A phenylalanine at the end of a helix formed the centre of this site on the target, a PIG-L family deacetylase from Candidatus Gottesmanbacteria bacterium. None of these binders was made or assayed, and all structures and outcomes were computed.

Target sequence: MRKLLLVFAHPDDESSVIGGTVAKYAKAGWVIERLCATDLGHAEGKLSALTPGTLEDPIFRAMETGIPNVVITFDKTGINNDPDHIKTCYGATYAFQKYASWLEGLQKKFRVKKIEPKLYYVCMPESTITRAVRDGQLPKVSFGKPWRGVPDDEITTIIGKEYFILRREGTKEHFMGKNDRIRDRL

Starting minibinder, 90 residues: MKKDAKVRRLNFSPEAIEAMKAFLRSQGYSAPDDSSGRNLIAAIILALKENRPNAKLFRAFLRAIKEDIRDVGGDPGFLDDYINADDDDD

That residue, target F110, was surrounded by the binder's first two helices and the loop between them. The binder's N-terminus paired backbone to backbone with the target strand carrying I32 and R34, while its fourth helix lay against target M1, K3 and T65.

The first candidate combined A47->S and E50->A in the binder's second helix. A47 had grazed target V112, and E50 had rested against target K113, hydrogen bonding to its backbone. Predicted affinity was lower than for the starting design. A50 still touched K113 but lacked the hydrogen bond, and S47 found no lasting partner. Losing that bond was a plausible cause, though the substitutions were not separated.

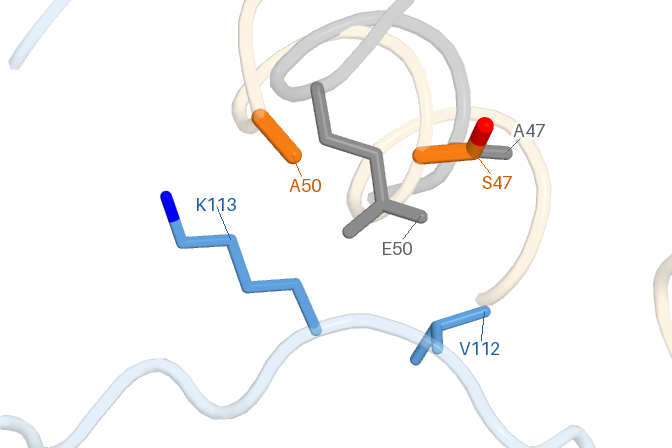
E50->A and A47->S beside target V112 and K113, with old side chains gray, new ones orange and target residues blue. Here and below, any dashes link polar atoms that lie close in one sampled model; the text counts only contacts that most of the models share.

The next paired D4->S, in the N-terminal loop, with A42->F, in the second helix. D4 had formed a salt bridge with target R34, and A42 had sat against target W102. Together they were predicted to destabilize the complex. F42 reached target E64 as well as W102, but S4 lost the bridge and binder M1 lost its backbone pairing. A loosened N-terminus or crowding by the new ring could have been responsible.

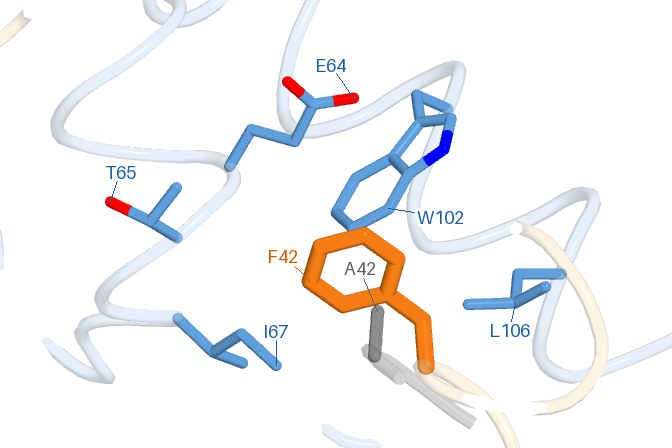
A42->F among target E64, T65, I67, W102 and L106.

D90->E lengthened the binder's C-terminal residue, which had touched target M1 and hydrogen bonded to its backbone. Predicted affinity was essentially unchanged. E90 held no persistent contact, suggesting that the original one contributed little.

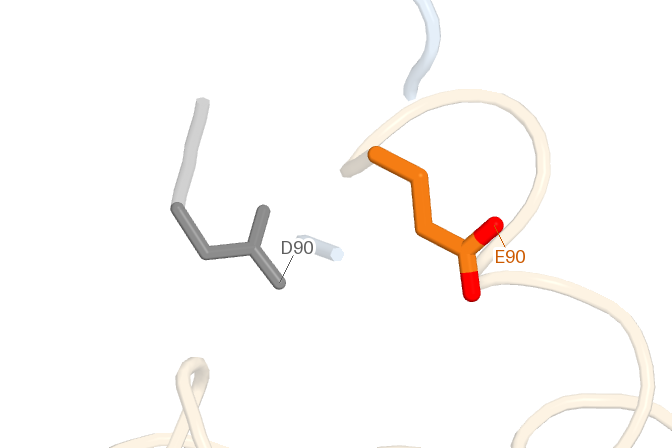
D90->E, with the old binder overlaid on the new pose and no target residue close enough to draw.

N39->D put a charge on the second helix, where N39 had hydrogen bonded to target W102 and leaned on target L106 and F110. This candidate was predicted to bind more tightly and became the running best. Binder D39 kept those contacts and added a salt bridge to target K109. Aspartate has nearly the shape of asparagine, so it probably gained an attraction to the lysine without disturbing the fit.

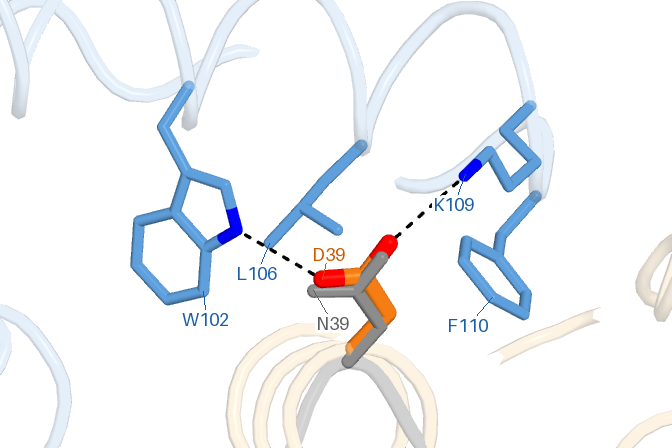
N39->D with target W102, L106, K109 and F110.

In the fourth helix, Y82->A removed a side chain that had lain against target M1 and hydrogen bonded to target K3 and the backbone of G66. The result was inferior to the running best by the score. A82 made no sustained contact, presumably because a methyl group offers neither the reach of the ring nor its hydroxyl.

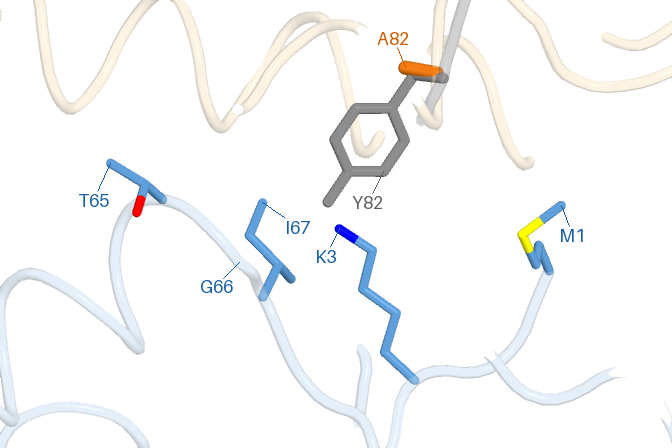
Y82->A near target M1, K3, T65, G66 and I67.

D90->T changed the terminal aspartate, which in the running best still hydrogen bonded to the backbone of target M1. The two designs were comparable by the score. T90 did not engage the target, another sign that this bond was dispensable.

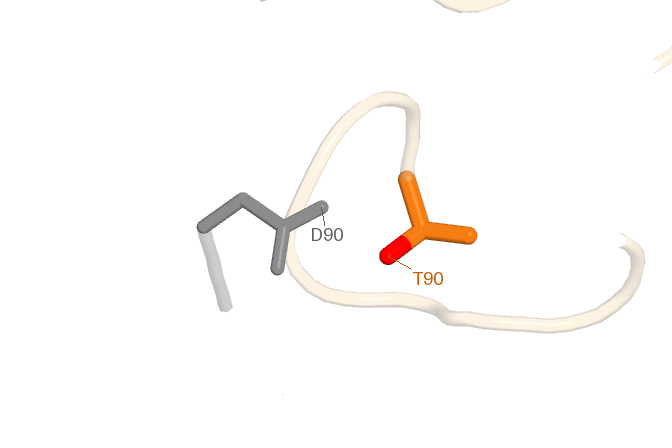
D90->T, with the old binder superimposed on the new pose and no target residue within drawing range.

E50->D and F78->I came together. E50 had contacted target K113 and bonded to its backbone, while F78, in the fourth helix, had rested on target T65. The pair was predicted to bind more weakly. Both new residues touched the same partners, but D50 lost the hydrogen bond, probably because it was a methylene shorter. This candidate alone could not assign the cost to either substitution.

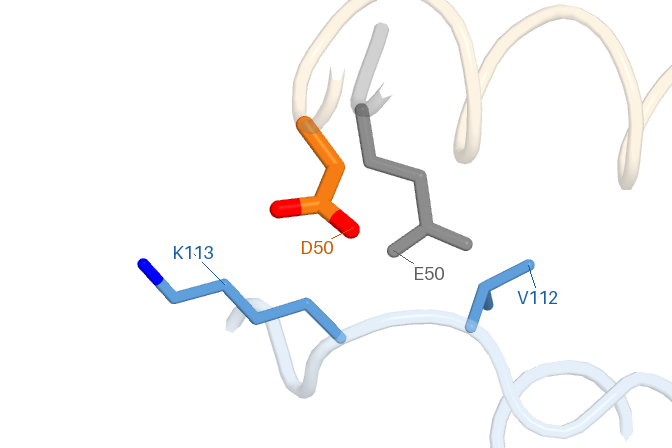
E50->D next to target V112 and K113.

D4->E extended the binder acid that bridged to target R34 and sat near the like charge of target D39. It made no appreciable difference to predicted affinity. E4 retained both the bridge and the acidic neighbour, so the balance of attraction and repulsion probably stayed similar.

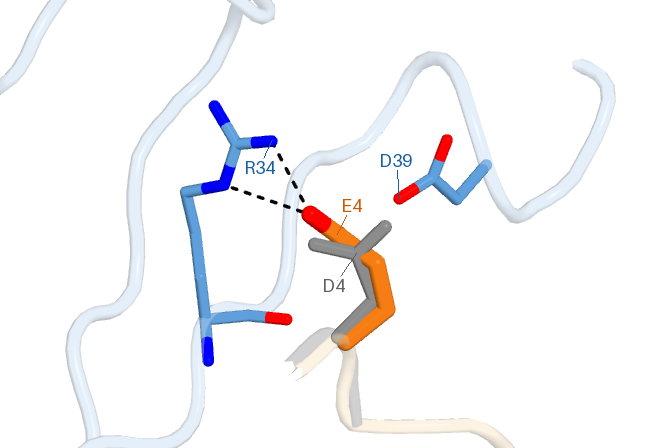
D4->E with target R34 and D39.

Another candidate joined P32->G, in the loop before the second helix, to L46->M, within that helix. P32 had pressed against target K109 and F110, and L46 against target L106, V112 and I115. Predicted affinity came out lower. M46 kept the leucine's partners and added target L103, whereas G32 lost steady contact. Glycine may have cost both packing and loop rigidity, although a penalty from the flexible methionine could not be excluded.

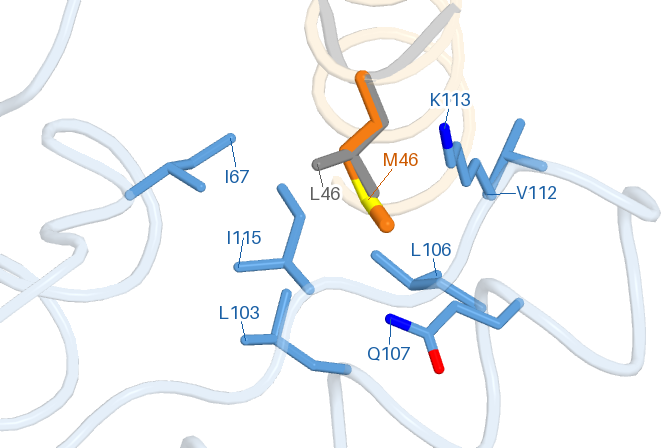
L46->M amid target residues including L103, L106, V112 and I115.

F78->I was then tried alone, replacing the ring that lay on target T65. It was predicted to destabilize the complex. I78 still touched T65, so its own contacts did not explain the result; a beta-branched side chain may have fitted the helix or the surface less well. The earlier pairing with E50->D therefore said little about position 50.

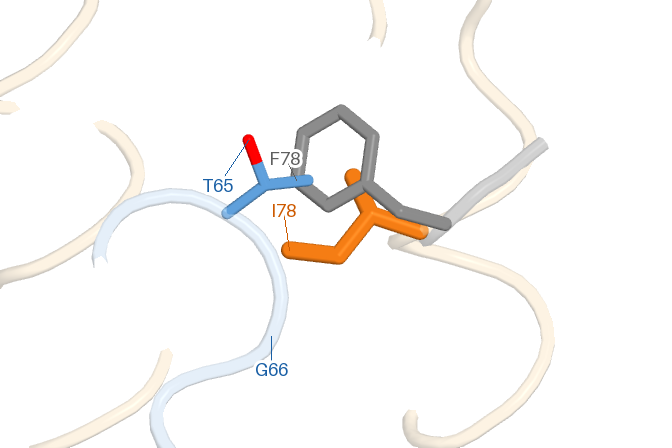
F78->I against target T65 and G66.

D89->N neutralized a tail residue that had only brushed target M1. Predicted binding stayed about level. N89 had no regular partner, consistent with a tail that lay largely outside the interface.

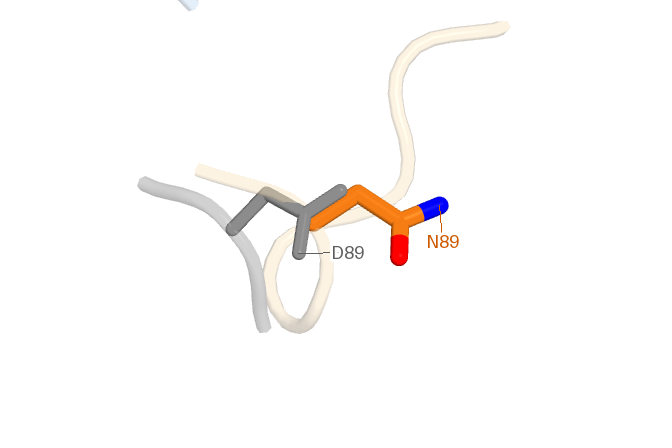
D89->N, with no target residue near enough to show.

K3->R was combined with R38->H. Binder K3 had paired with the backbone of target I32 and R34 and formed a salt bridge with E33. R38, in the second helix, had bridged to target E64 while sitting near the positive target R61. The score put this candidate roughly even with the running best. R3 preserved the lysine's interactions, and H38 still touched E64 but shed both the bridge and the repulsion, changes that may have cancelled.

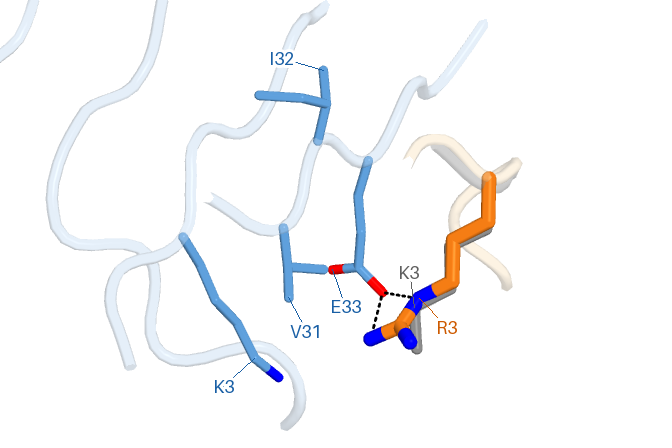
Binder K3->R alongside target K3, V31, I32 and E33.

F78->L and Y82->D replaced aromatic residues of the fourth helix, F78 having contacted target T65, and Y82 target M1, K3 and G66. Predicted affinity was far lower. L78 stayed on T65 and D82 formed a salt bridge with target K3, but the tyrosine's packing and hydrogen bonds were gone. A new charge pair apparently could not make up for the rings, though each substitution's share remained unknown.

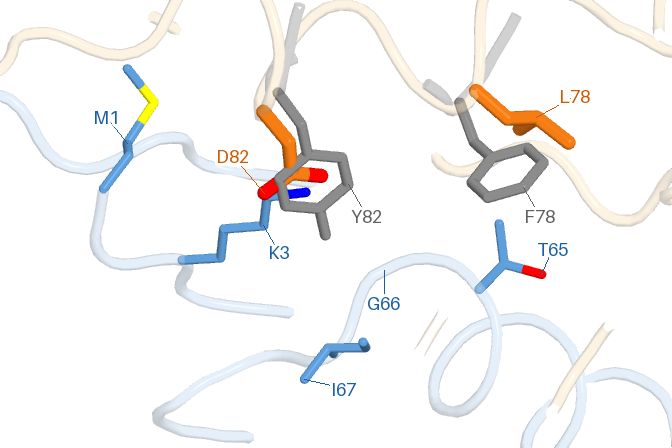
Y82->D and F78->L with target M1, K3, T65, G66 and I67.

D4->N removed the binder charge that attracted target R34 and lay close to target D39. The complex was predicted to be about as stable as before. N4 hydrogen bonded to R34, and relief from the neighbouring acid may have offset the lost salt bridge.

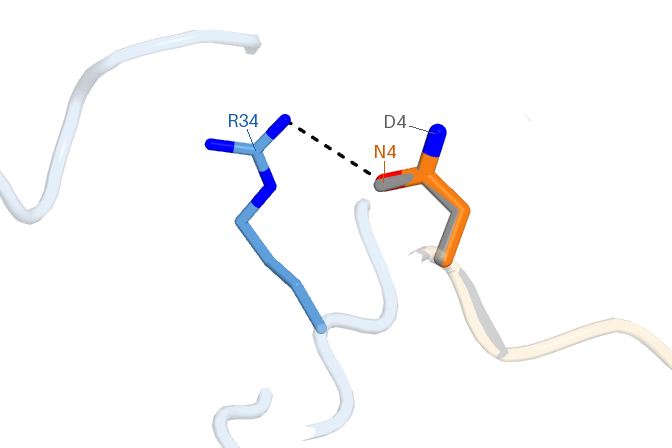
D4->N facing target R34.

K2->I and K3->R altered adjacent N-terminal residues. Binder K2 had lain against target V22 and I32, and binder K3 had held the target strand through backbone bonds and the E33 bridge. This candidate was superior by the score and became the running best. I2 touched V22 but not I32, R3 kept the lysine's contacts, and binder A5 gained contact with E33. Isoleucine may have suited the nonpolar valine and an extended backbone. K3->R had brought no gain alongside R38->H, which hinted at a role for I2, but neither substitution was tried alone.

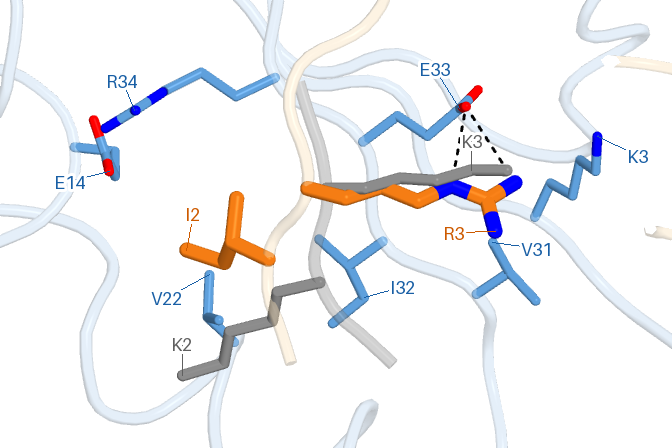
Binder K2->I and K3->R with target residues including V22, I32, E33 and R34.

The best design overall carried K2->I, K3->R and N39->D, and its predicted affinity was far higher than that of the starting design. Its interface was modelled with confidence.

Final sequence: MIRDAKVRRLNFSPEAIEAMKAFLRSQGYSAPDDSSGRDLIAAIILALKENRPNAKLFRAFLRAIKEDIRDVGGDPGFLDDYINADDDDD

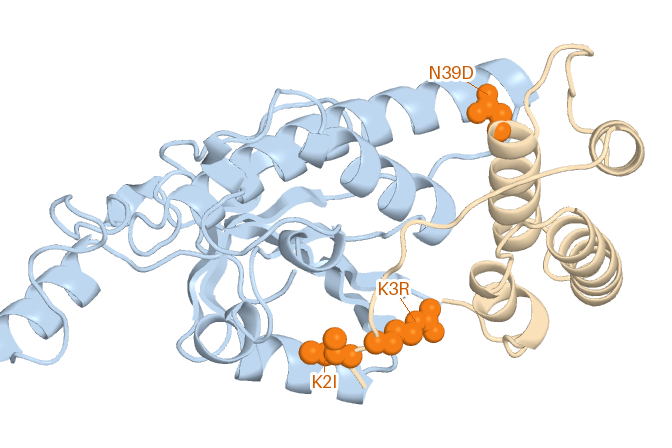
The final complex, with the target pale blue, the binder pale orange and side chains that differ from the start as orange spheres.

The predictions favored a binder that enclosed target F110, here with L24, S30 to P32, S35, D39, L40 and A43. The clearest single gain was aspartate at binder position 39, which kept the bond to target W102 while pairing with K109. Along the target strand, they favored backbone pairing through binder positions 3 and 5, with isoleucine at 2 together with arginine at 3, facing target E33. Position 4 accepted aspartate, glutamate or asparagine, all able to reach target R34. In the fourth helix, the predictions preferred phenylalanine at 78 and tyrosine at 82.

They disfavored smaller replacements for those rings, most strongly when both were changed. On the weaker evidence of paired substitutions, they also favored keeping binder P32, a small residue at 42, L46, A47 and a glutamate at 50 long enough to reach the backbone of target K113. The substitutions at tail positions 89 and 90 brought no predicted benefit or cost.